# Fitting a minibinder to the strands and helices of SecB

This site on the preprotein translocase subunit SecB from Parapedobacter koreensis mixes greasy side chains with lysines, glutamates and a polar loop. A binder has to cover the nonpolar surface without stranding the polar groups around it. All structures and outcomes here are computational predictions, and no effect on binding has been measured experimentally.

Target: MDLAEFALVNQQYKFTPPDEDKIDVGALVDQYEIDIDFSINTQDNIRFQVYVAIGVNKNGALPGYAISSEGVGFFDFSKAADISKKEKGEFLQFSGISICINQMRGIIATLTSNGPFGKYLLPSIDVNDLLSEKLKAISKGGAKSPKASKTSPKK

Starting binder, 88 residues: HSEEELKEEIVNLLKYYVEEWKESGNPAVFILPNEDGGPGSFLFAPESDEFNEEEVIEDIREYLEDVELFSEEEKEEVIREIRDLLNQ

Each round applies a set of replacements to the working design, the best one so far, and is compared with it.

## Helix 1, the strands and the loop between them

Round 1 makes L13->S and F42->L, and ranks about the same. In helix 1, L13 lies against target L135, I138 and S139, whereas serine only grazes the latter two. On strand 2, leucine keeps the phenylalanine's contact with target G89 but loses E90. The binder shifts and its N12 gains a hydrogen bond to the backbone of target S139, which may offset the lost packing. The starting sequence stays.

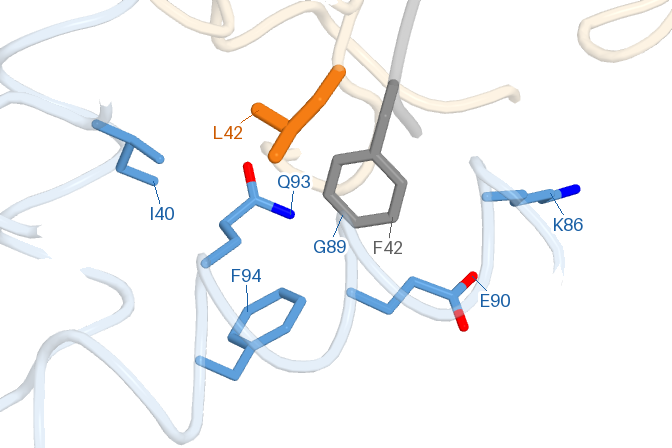
F42->L near target G89 and E90, with the old side chain gray, the new one orange and target residues blue. Here and below, any dashes link polar atoms that lie close in one sampled model; some don't hold up in repeat predictions, and the text doesn't count them.

Round 2, with Y16->R, P39->H and E47->Q, ranks worse. Originally Y16 rests on target I138, the loop residue P39 rests on target L131, and E47 brushes target Q43. The variant cannot be placed reliably, so its contacts are unknown. Putting more polar groups beside those hydrophobic target residues is a plausible cost.

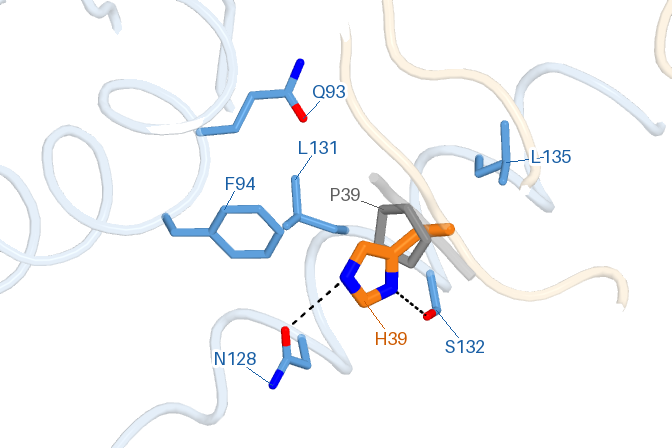
P39->H with target N128, L131 and L135.

Round 3 combines Y17->I, G40->Y and D59->K, and scores below the working design. Y17 normally helps cover target I138, G40 sits lightly by target Q93 and F94, and D59 in helix 2 forms a salt bridge with target K85. Again the binding position is uncertain. Lysine facing lysine could repel, and tyrosine may crowd the glycine's loop.

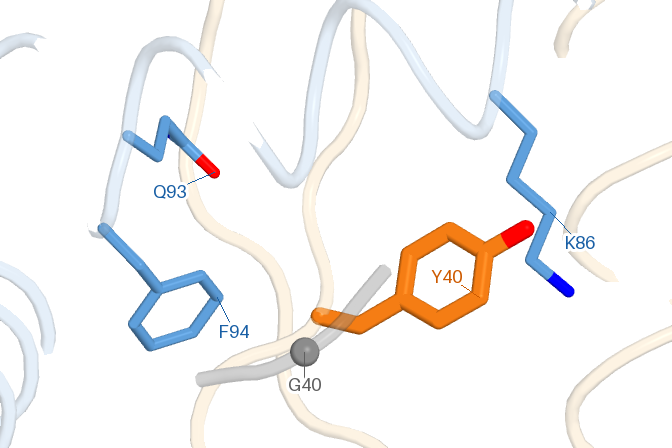
G40->Y with target Q93 and F94.

With G40->E and A45->R, round 4 ranks lower. The original small residues make only glancing contact, G40 with target Q93 and F94, and A45 with target N45. No dependable complex emerges, so it is only a guess that long, charged side chains fit poorly here.

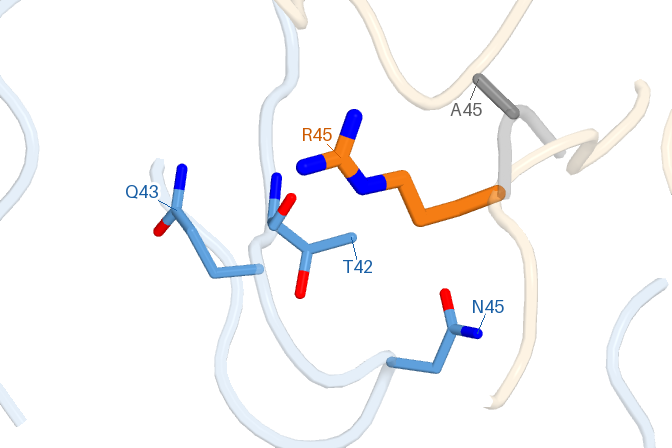
A45->R with target T42, Q43 and N45.

N12->K, Y16->E and I31->D make up round 5, which ranks far worse. N12 starts at the edge of target S139, Y16 on target I138, and I31 of strand 1 among target F38, Q93 and L135. The model cannot settle on a placement. Burying carboxylates against nonpolar surface costs them their hydration, a likely contributor.

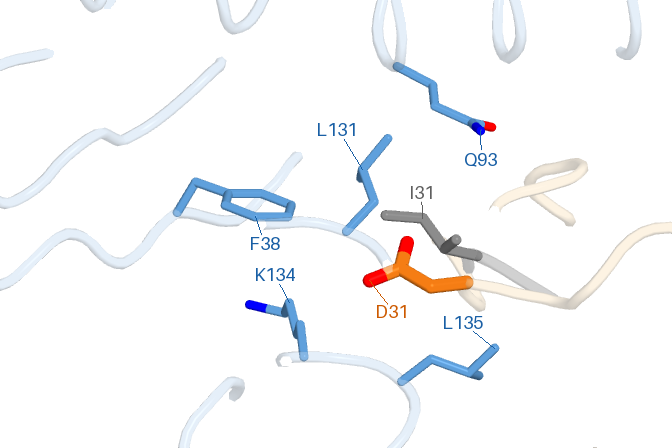
I31->D with target F38, Q93 and L135.

Round 6 tries V29->I and P39->Y and also ranks worse. V29 fits against target I40 and F48, and P39 against target L131. Both replacements add bulk, and tyrosine removes proline's restraint on the loop, but without a trustworthy structure the cause stays open. The starting sequence is still the working design.

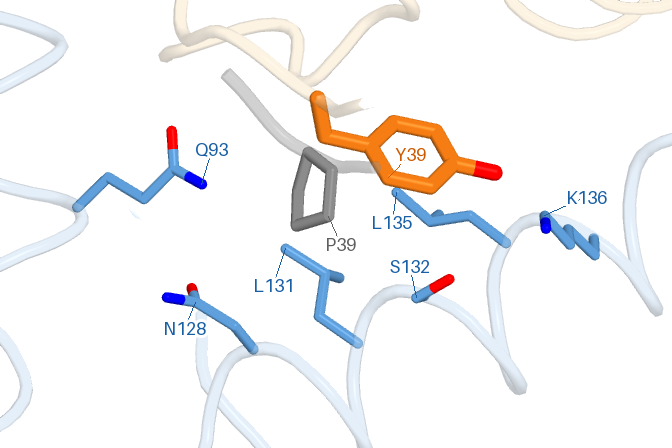
P39->Y with target L131, S132 and L135.

## Strand 1 and its flanking loops

Round 7 introduces P27->G and I31->P, and scores far above the working design. Where P27 leaned on target T42 and Q43, glycine makes a backbone-to-backbone hydrogen bond with T42. Glycine is flexible and has the amide hydrogen that proline lacks, either of which could help the chains pair. P31 gives up isoleucine's contacts with target F38 and Q93 and sits on L131 and L135.

The binder also shifts, bringing N12 into a hydrogen bond with the backbone of target S139 and P33 onto target L135. The credit cannot be divided between the replacements, and both are carried forward.

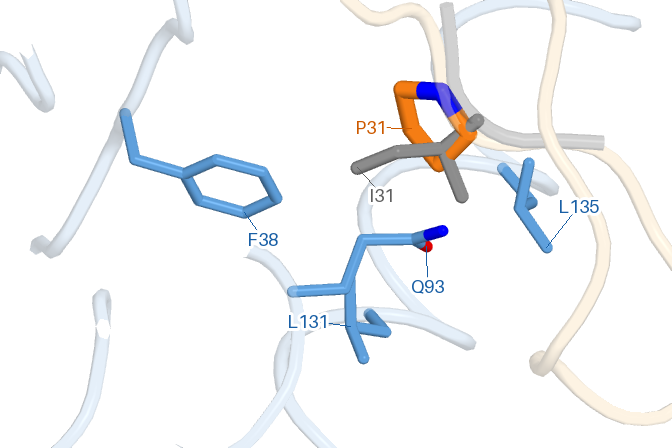
I31->P with target F38, L131 and L135.

Round 8, E9->D with P39->S, ranks lower. In helix 1, aspartate keeps the glutamate's contact with target S139 and adds a salt bridge to K140. Serine holds on to target L131 but loses the proline's contact with N128. A looser loop may outweigh the salt bridge, since exposed ion pairs often contribute little.

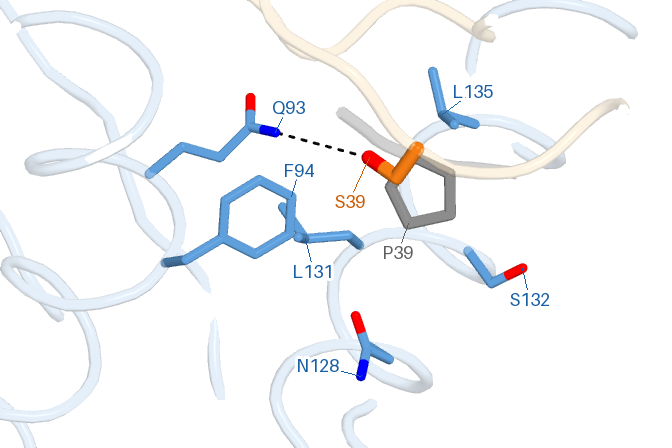
P39->S with target N128 and L131.

Making G27->Y and V29->Y in round 9 gives a design that ranks worse. Y27 loses the backbone bond to target T42 and only skims N41 and S145. Y29 keeps valine's backbone bond and packing with target I40, but trades F48 for F38 and Q93, hydrogen bonding to the latter. As the binder moves, N12 leaves target S139 and L13 leaves target L135. The rings seem to gain local contacts at the expense of the overall fit.

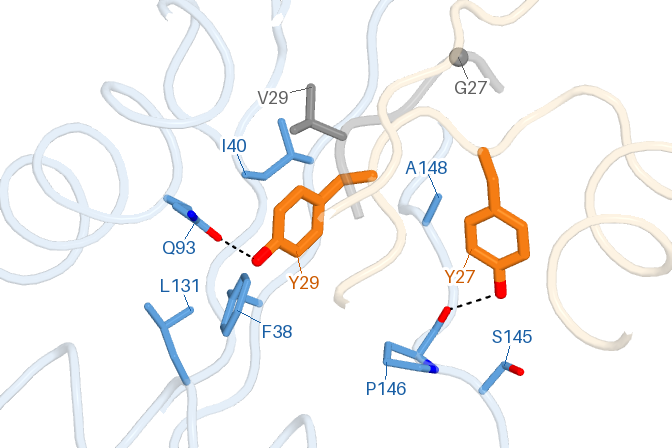
V29->Y and G27->Y with target F38, I40, Q93 and S145.

Round 10 brings L32->M, P33->S and E47->K, and scores below the working design. Methionine, like leucine, hardly reaches target L135. Serine loses most of the proline's packing on that leucine, and lysine gives up the glutamate's faint contact with target Q43. The binder shifts, gaining contacts at target G89 and Q93 while weakening those at S139 and K86. Reduced cover of target L135 may contribute. The round 7 design stays.

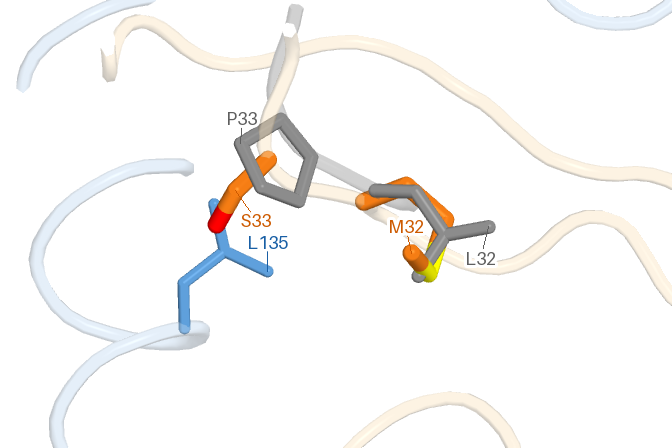
P33->S and L32->M with target L135.

## Strand 2 and the helices

L13->I, F44->M and D59->E, tested in round 11, rank higher. Each keeps its predecessor's target partners: I13 has L135, I138 and S139, M44 has N45, F48 and K85, and E59 has the salt bridge to K85. Elsewhere, binder E62 also pairs with target K85 and the G40 backbone bonds to target Q93, while P31 slips off target L135.

Flexible methionine and the longer glutamate may let this region settle more comfortably around the target lysine, though no replacement is tested alone. All three enter the working design.

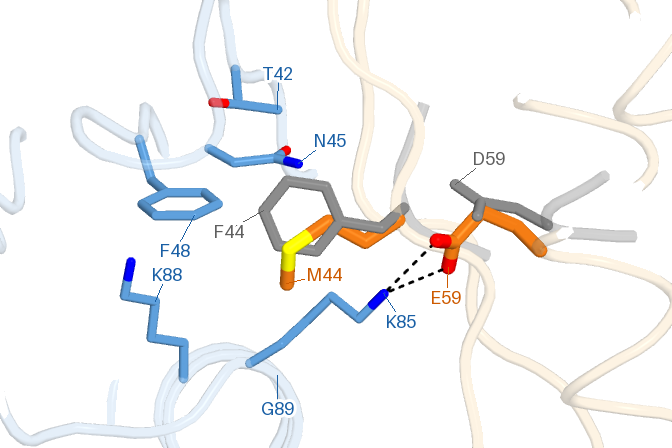
F44->M and D59->E with target N45, F48 and K85.

Round 12 pairs A28->D with F42->M and ranks far worse. The F42 ring spans target K85, K86 and G89, while methionine keeps G89 and turns to Q93. Aspartate, like alanine, only grazes target I40 and N41, but brings a charge and a poor strand former close to the paired backbones. Binder E47 also loses its packing on target Q43. Leucine at 42 was tolerated in round 1, on a different background, so losing the ring may not be the whole explanation.

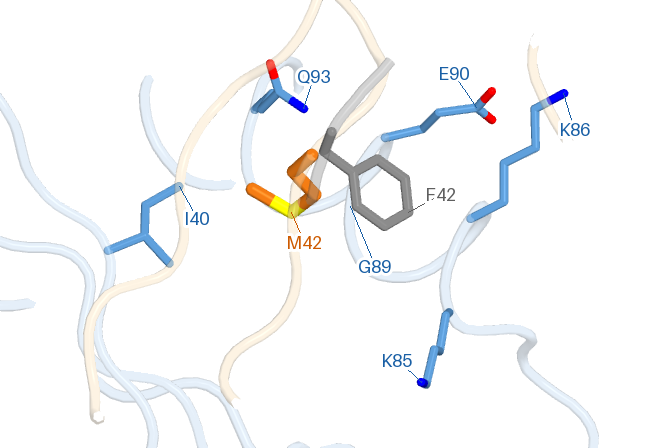
F42->M with target K85, K86, G89 and Q93.

The design from round 13, carrying N26->Q, S41->V and L43->E, scores far below the working design. Q26 reaches target Q43 and E43 reaches target K85, where the old residues had no stable partners. V41 exchanges serine's backbone bond to target Q93 for packing on G89, E90, Q93 and F94. The binder shifts, however, and F42 comes off target K85, K86 and G89. The new contacts apparently do not repay the disturbance to strand 2.

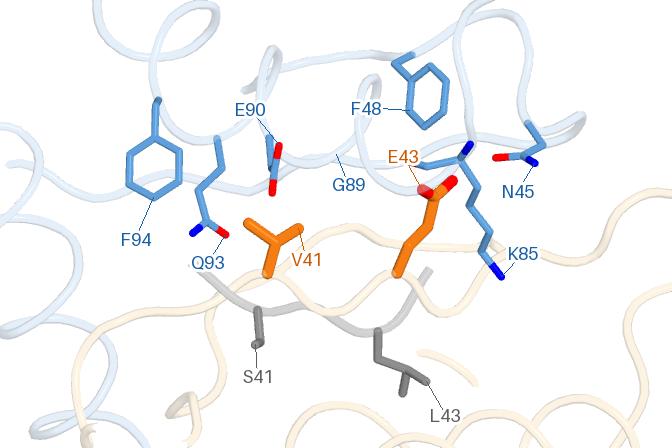
S41->V and L43->E with target K85, G89, Q93 and F94.

## The proline positions and helix 1

Round 14 makes Y16->F and P31->I, and ranks far lower. Phenylalanine keeps the tyrosine's contact with target I138 but swaps G142 for A143. Isoleucine retains the proline's contacts with target F38 and L131 and adds K134 and L135. Yet binder F42 and E62 both lose target K85. Together with round 7, this suggests that P31 helps position the binder, although the missing tyrosine hydroxyl could matter too.

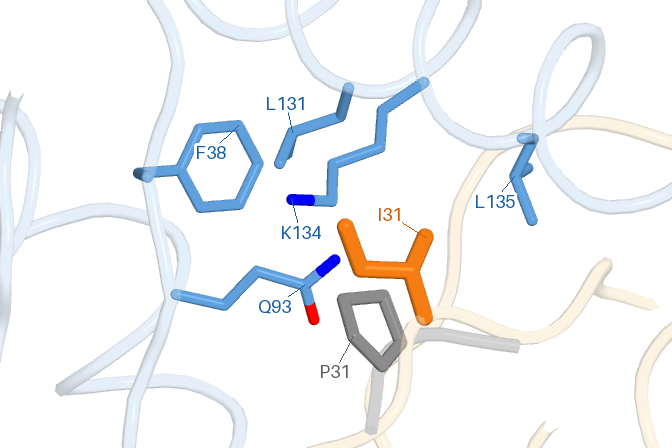
P31->I with target F38, L131, K134 and L135.

Round 15 applies E9->D, P33->A and P46->V, and the result ranks far worse. D9 again keeps target S139 and adds the salt bridge to K140. A33 has little of the proline's contact with target L135, and V46 only brushes target Q43 and D44, where proline sat against D44 and N45. Binder S41, F42 and E47 lose contacts too, which suggests that these prolines hold the loops in a useful shape.

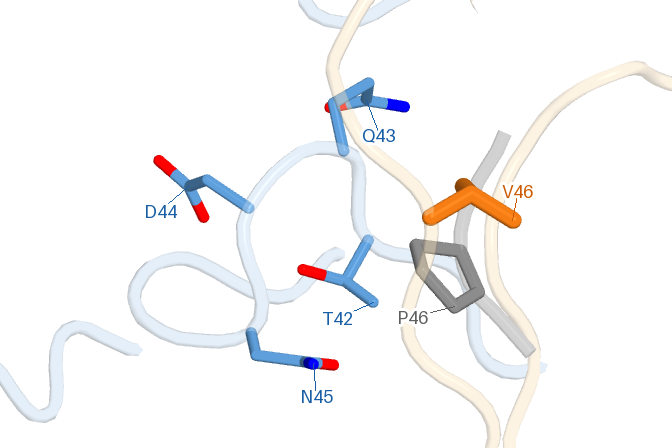
P46->V with target Q43, D44 and N45.

## The whole interface

The best design is the one from round 11, carrying L13->I, P27->G, I31->P, F44->M and D59->E. It ranks far above the start, with a confidently predicted interface.

Final binder: HSEEELKEEIVNILKYYVEEWKESGNGAVFPLPNEDGGPGSFLMAPESDEFNEEEVIEEIREYLEDVELFSEEEKEEVIREIRDLLNQ

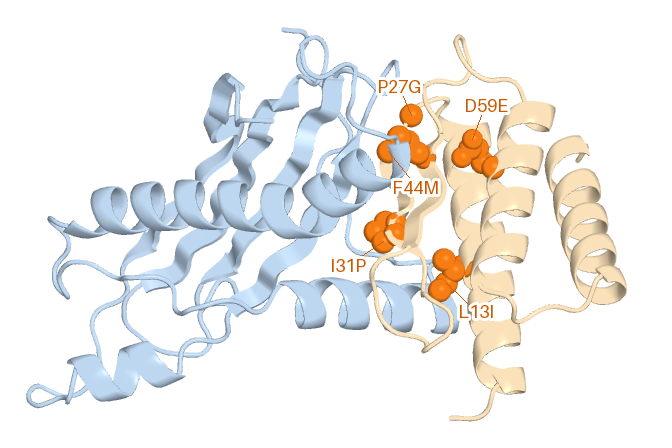
The final complex, with the target pale blue, the binder pale orange and side chains that differ from the start as orange spheres.

The predictions favor backbone pairing with target I40, T42 and Q43, supplied by binder V29, G27 and E47, with glycine at 27 and a compact hydrophobe at 29. They favor nonpolar cover for target F38, L131, L135 and I138, from I13, Y16, Y17 and the prolines at 31, 33 and 39, while binder N12 bonds to the backbone of target S139. Around target K85, the preferred arrangement is hydrophobic packing from F42 and M44 with acids at 59 and 62. Small residues at 40 and 41 offer their backbone to target Q93, and P46 rests on target D44 and N45.

Because the replacements come in groups, these preferences are inferences. The predictions argue against charges on the hydrophobic patch, a positive residue facing target K85, extra bulk at binder positions 27 to 29, 40 and 41, and replacing the prolines at 31, 33, 39 and 46. A new contact appears to be worth little if it pulls the rest of the binder out of place.